The starting design is a helical minibinder of 76 residues that lays helices 4 and 5 across the strands and loops of its target, a cohesin domain-containing protein from a marine sediment metagenome. All structures and outcomes described here are computed predictions, unverified by experiment.

Target sequence: MPGFEPQTDIGIVVVPLDAALETTPTVVEVALLGCPVGANMQIELLSVGFRTNTLPVDSAGTGTILVDIEFIDSSGSPDVSNLLANYDVEAATVLIYNSVWRGSQIMEAGDVINAEVASDGTHNTASEGAALIVEYRVLRHS

Starting design: SHLREFRENNPDYQSLSKRLSPDQLEAFNRLLAGDDQKEVSVLFKEFMQRFKYFGDKELAFRVVGARKDVLARLAQ

Predicted structure:
């Protein structure tokens, strides 16, 4: 039997978040990662982190900004599930990496990882430099 | 009470209440009973994180926003 081992390539992608999502009432999807069709590969999502230079400011203390990490299973019709629900952006320590989710989610061909950003639009000053940091592994099988 | 009137006259609340489990609905109604906007906002974050709620978030945010508006007007 020829000896094949899955090739494991660690990747990191930084996905900037649109600061306007924090100061406008919204619920929007932001694509983070997709597994290509026809490439004979899988992608394993390993972690999602959040970092920002400054926090959004809510002078009244009444605002809410939450982020979900969603897995979209292309083999369903399609089927959406949450890997992590309702990360509070304001809980982050500025400047450094903040863990949002860590685990193992296998993505088959056509599967997608999204962030859903939900904001009530109450914040009067947007964050600066907010981004999600996505760590994944490419698994190639023949 | 103004809370009872809010629930009876808010179609978004009525729609949302049909989608929540009994435990979620009880907790959601308690957050709407908060004394002011800040308390409602704190309880809303706690609700979303406790139940890891990911249903119709736009609807949930609209109902809570409307309730906070009522409380703001009552405080003036």
């Amino acid at each position: 039997m020829p000896g094949f081992e899955p090739q494991t390539d660690i990747g990191i992608v930084v996905v900037p978040l649109d600061a306007a999502l924090e100061t406008t009432p919204t619920v929007v999807e932001v694509a983070l990662l997709g597994c290509p069709v026809g490439a004979n590969m899988q992608i394993e999502l390993l972690s999602v982190g959040f970092r920002t230079n400054t926090l959004p400011v809510d002078s009244a203390g009444t605002g809410t900004i939450l982020v979900d990490i969603e897995f979209i299973d292309s083999s369903g019709s399609p089927d959406v599930s949450n890997l992590l629900a309702n990360y509070d952006v304001e809980a982050a320590t500025v400047l450094i990496y903040n863990s949002v989710w860590r685990g193992s989610q296998i993505m088959e061909a056509g599967d997608v990882i999204n962030a859903e950003v939900a904001s009530d639009g109450t914040h009067n000053t947007a964050s600066e430099g907010a981004a999600l940091i996505v760590e994944y592994r490419v698994l190639r099988h023949s | 009470s103004h809370l009872r009137e809010f629930r009876e006259n808010n179609p978004d609340y009525q729609s949302l209440s049909k989608r929540l489990s009994p435990d979620q609905l009880e907790a959601f109604n308690r957050l709407l009973a908060g004394d002011d906007q800040k308390e409602v906002s704190v309880l809303f974050k706690e609700f979303m994180q406790r139940f890891k709620y990911f249903g119709d978030k736009e609807l949930a945010f609209r109902v809570v926003g409307a309730r906070k508006d009522v409380l703001a007007r009552l405080a003036q």

The binder's F44, M48 and F61 cover a patch around target T64, L66 and A118. Around them, binder lysines K45, K57 and K68 pair with acidic target residues. Each design below is made from the parent sequence, meaning the best one so far.

Problem. Binder Q49 hydrogen-bonds to the backbone of target N86, loop residue F54 touches target N82, and F61 rests on target T64, A118, S119 and D120. Can you tell whether Q49H+F54L+F61S improves or worsens predicted binding?

Solution. It worsens it, and no reliable bound arrangement emerges. Losing the broad aromatic surface of F61 is a plausible cause, though the three substitutions cannot be separated.

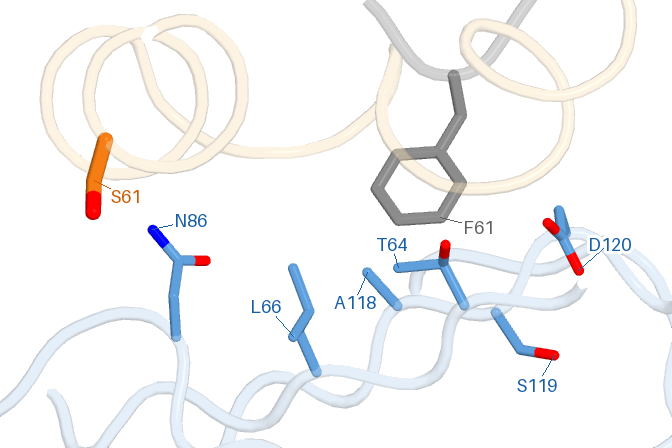
F61S overlaid on the parent's pose, with the old side chain gray, the new one orange, and target residues including T64, L66 and A118 blue. These views use one predicted model apiece and draw its polar contacts as dashes; some don't hold up in repeat predictions, and the text doesn't count them.

Problem. Binder K45 forms salt bridges with target D88 and E90, K57 with target D68 and E116, and K68 with target D120. Indicate whether K45T+K57S+K68N raises, lowers or preserves modelled binding.

Solution. It lowers it, leaving the binder's placement uncertain. Short, neutral side chains probably cannot replace these charge pairs.

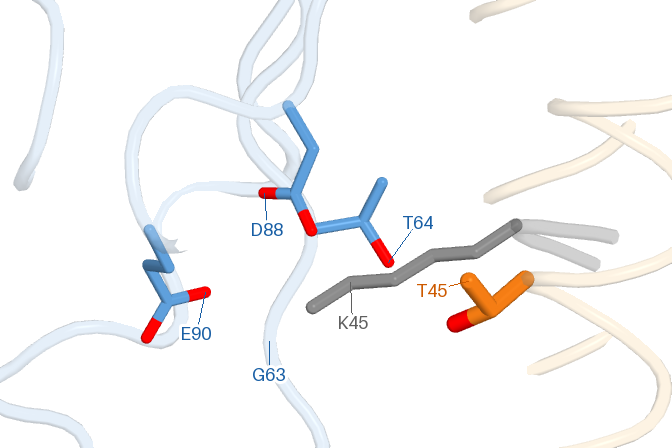
K45T overlaid on the parent's pose, near target T64, D88 and E90.

Problem. Besides pairing with target D120, binder K68 hydrogen-bonds to the target's T62 backbone. You need predicted binding at least as good as the parent sequence's. Does K68H clear that bar?

Solution. No, it falls short, with no dependable docking. Histidine is shorter and mostly uncharged, so it likely serves both partners poorly.

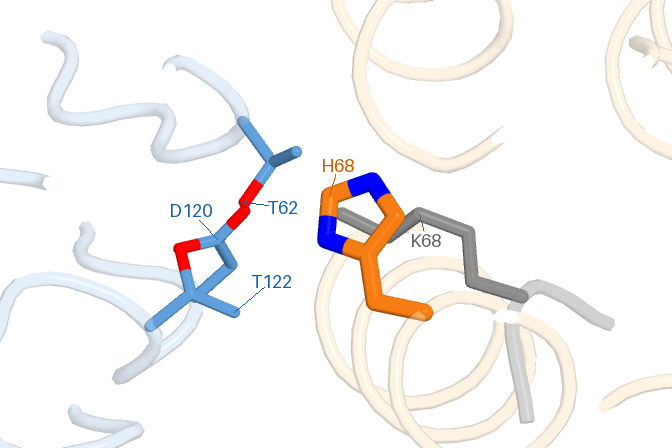
K68H beside target T62, D120 and T122.

Problem. Binder Q37, on helix 4, touches target T62, while Q49 and F54 meet target N86 and N82. Is binding expected to be better with Q37A+Q49N+F54L?

Solution. Yes, far better, and this becomes the parent sequence. A37 still touches target T62, while N49 and L54 make no lasting contact. Binder K68 gains a hydrogen bond to target T64, which F61 stops touching. Smaller side chains may let the helices settle more favorably, but no single substitution can take the credit.

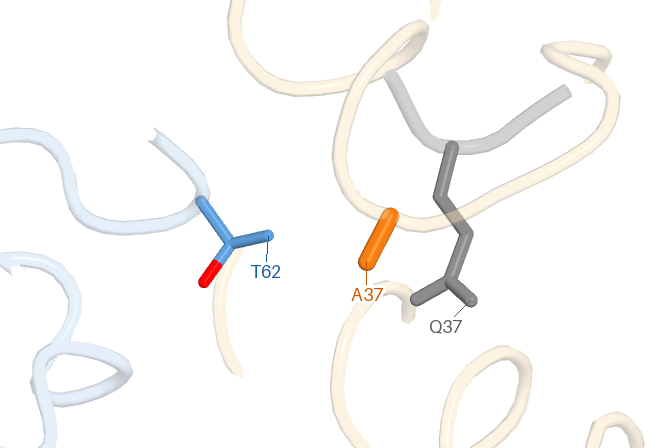
Q37A beside target T62.

Problem. Binder E58, on helix 5, lies against target V27. Does E58L improve or worsen computed binding?

Solution. It worsens it greatly. L58 touches target T26 and V27, but binder M48 loses its packing against target N86, as does K57 against target A118. The added hydrophobic contact may come at the cost of the fit elsewhere.

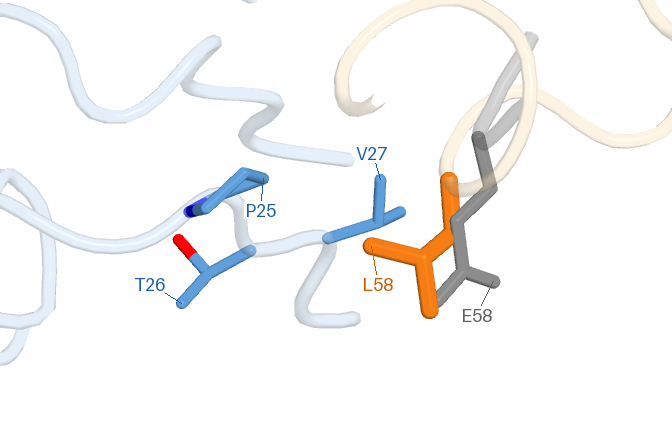
E58L beside target P25, T26 and V27.

Problem. Binder E46, on helix 4, has no persistent contact with the target. Does E46A raise, lower or preserve predicted binding?

Solution. It lowers it sharply. A46 makes no steady contact either, and binder K57 slips off target A118. The contacts do little to explain so large a loss.

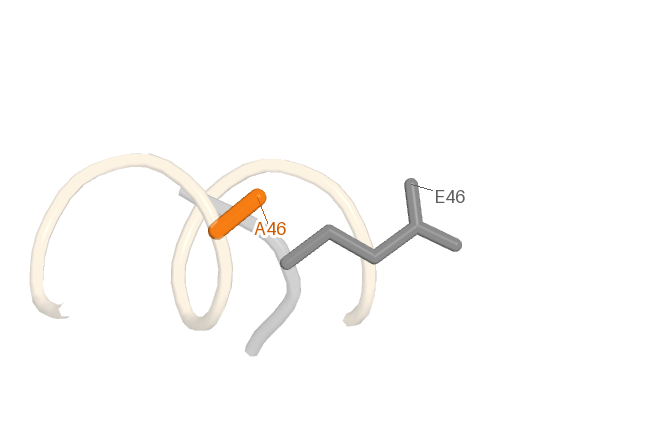
E46A, with no target residue near enough to show.

Problem. Binder G34 sits in a loop and does not engage the target. Does G34A at least match the parent sequence in modelled binding?

Solution. No, it does worse. Alanine also stays clear of the target, so contacts offer no explanation. The loop may need glycine's backbone freedom.

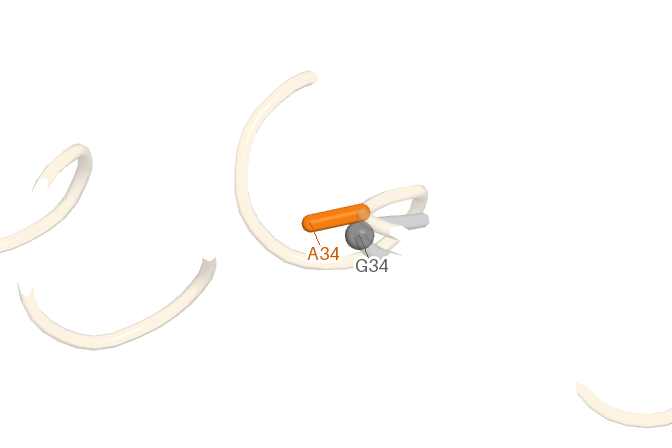
G34A, with no target residue within drawing range.

Problem. Binder K68 now hydrogen-bonds to target T64 and the T62 backbone, touches target T122 and pairs with target D120. Is binding predicted to be better with K68Y?

Solution. No, far worse, and the model cannot place the binder with confidence. A bulky neutral ring seems ill suited to a polar site that accommodates a flexible, charged amine.

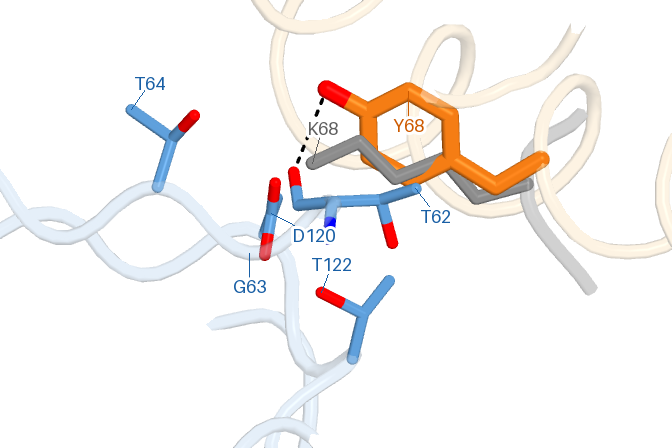
K68Y among target T62, T64, D120 and T122.

Problem. Binder K57, on helix 5, bridges target D68 and E116 and leans on target A118. Can you tell whether K57E improves or worsens expected binding?

Solution. It worsens it severely, and no convincing complex appears. Reversing the charge likely turns attraction to both acids into repulsion.

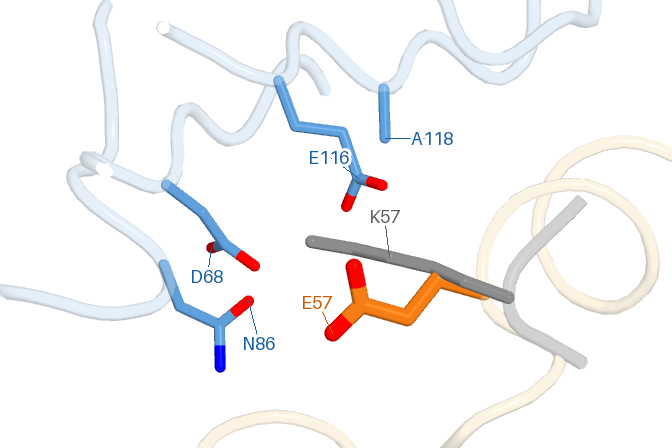
K57E overlaid on the parent's pose, near target D68, E116 and A118.

Problem. Binder R62 touches target P25 and lies along helix 5 between the salt-bridging K57 and K68. Indicate whether K57E+R62H+K68M raises, lowers or preserves computed binding.

Solution. It lowers it greatly, with no trustworthy pose. K57E is already very damaging alone, so this says little about the other two substitutions.

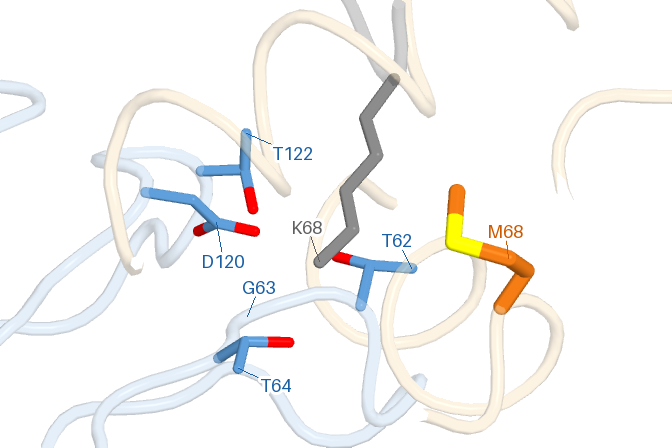
K68M overlaid on the parent's pose, near target T62, T64 and D120.

Problem. Binder S41, on helix 4, nestles against target T62 and hydrogen-bonds to its backbone. With the parent sequence's predicted binding as the bar, does S41R clear it?

Solution. No, it falls far short, and the docking is unresolved. Arginine is probably too large for this close approach to the target loop.

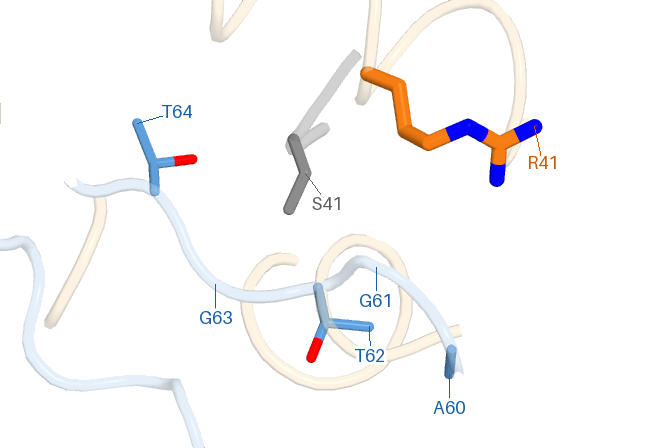
S41R overlaid on the parent's pose, along target A60 to T64.

Problem. S41N puts a compact polar amide at that same contact with target T62. Is modelled binding better?

Solution. No, much worse, again without a reliable placement. Asparagine can hydrogen-bond too, which suggests that serine's particular size and geometry matter.

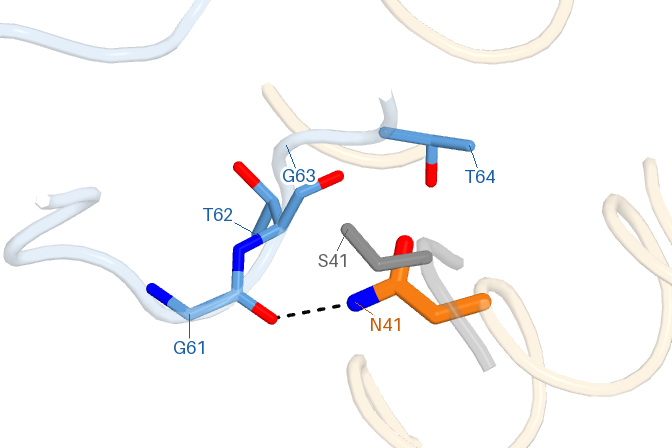
S41N beside target G61 to T64.

Problem. Binder S41 holds target T62, L54 has no steady partner, and F61 now covers target L66, A118, S119 and D120. Does S41A+L54F+F61I improve or worsen predicted binding?

Solution. It worsens it markedly, leaving no credible interface to inspect. Losing the serine hydroxyl or the flat ring at 61 could be responsible, and restoring F54 may also contribute.

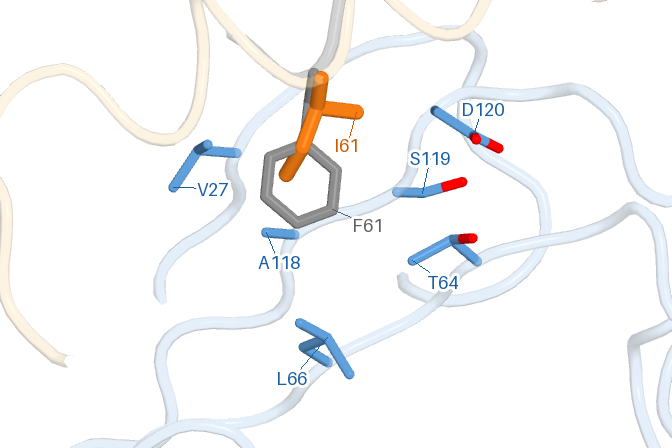
F61I overlaid on the parent's pose, near target L66, A118, S119 and D120.

Problem. Binder F44 and K45 both touch target T64, K45 pairs with target D88 and E90, and F61 covers the patch around target A118. Does F44D+K45L+F61L raise, lower or preserve expected binding?

Solution. It lowers it steeply, and the binder's position is in doubt. Removing two rings and a positive charge while adding an acid probably harms both packing and attraction to this acidic face.

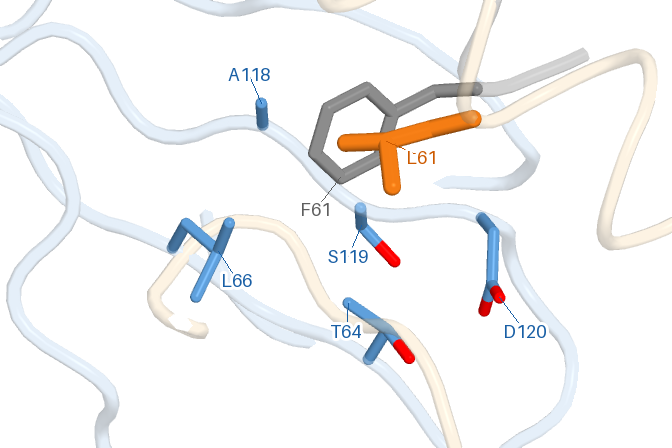
F61L overlaid on the parent's pose, near target T64, L66 and A118.

Problem. K45N changes only the binder lysine that pairs with target D88 and E90. Is its computed binding at least as good as the parent sequence's?

Solution. No, it falls far below, with no well-defined complex. Polarity alone appears insufficient here without lysine's reach and charge.

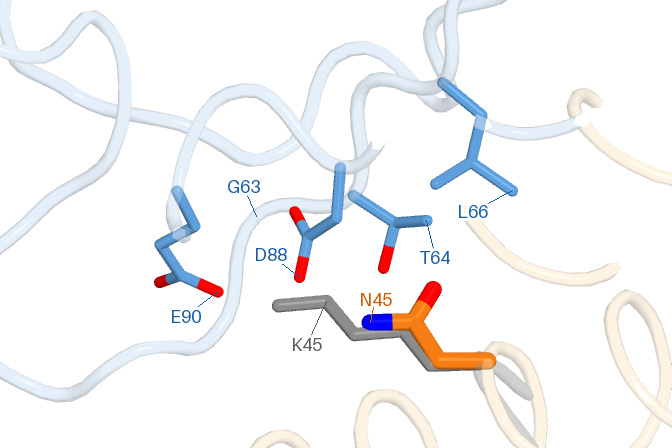
K45N overlaid on the parent's pose, near target T64, D88 and E90.

Problem. The binder's A60, on helix 5, makes no sustained target contact. Is binding predicted to be better with A60I?

Solution. Yes, better, and the substitution is kept. I60 has no steady target partner either, and binder M48 loses its packing against target N86, so contacts do not explain the gain. Isoleucine might firm up the binder's own packing.

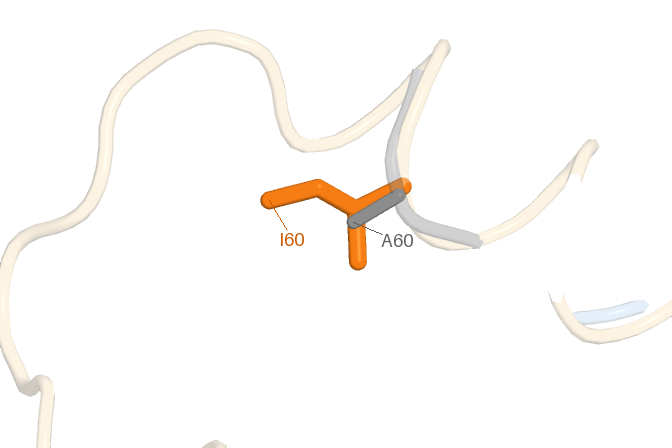
A60I, with no target residue close enough to draw.

The best design overall carries Q37A+Q49N+F54L+A60I. It is predicted to bind far better than the starting design, with a confidently modelled interface.

Final design: SHLREFRENNPDYQSLSKRLSPDQLEAFNRLLAGDDAKEVSVLFKEFMNRFKYLGDKELIFRVVGARKDVLARLAQ

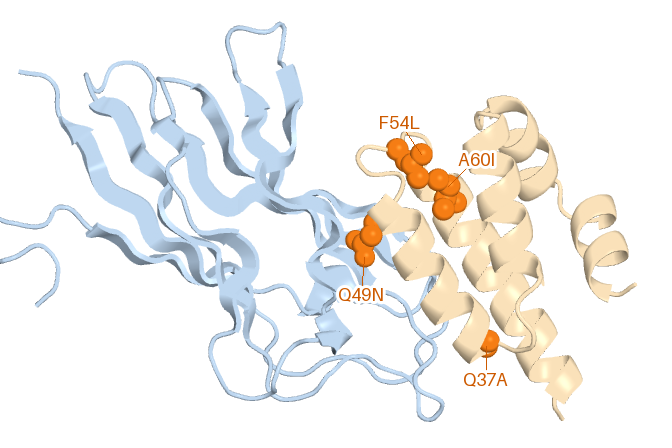
The final complex, with the target pale blue, the binder pale orange, and side chains that differ from the start as orange spheres.

Against this target, the predictions favor long, positive side chains at three binder positions: K45 for target D88 and E90, K57 for target D68 and E116, and K68 for target D120 and the loop bearing T62 and T64. They also favor a small hydrogen-bonding serine at binder position 41, against that loop. Binder F44, M48 and F61 supply hydrophobic cover over target T64, L66 and A118, although none is tested alone.

Smaller residues at binder positions 37, 49 and 54 are favored as a group, and isoleucine at 60 on its own. The predictions argue against neutralizing or reversing the lysine charges, enlarging S41, or putting leucine at 58. They also disfavor alanine in place of binder G34 or E46, so a residue without target contacts is not necessarily free to change.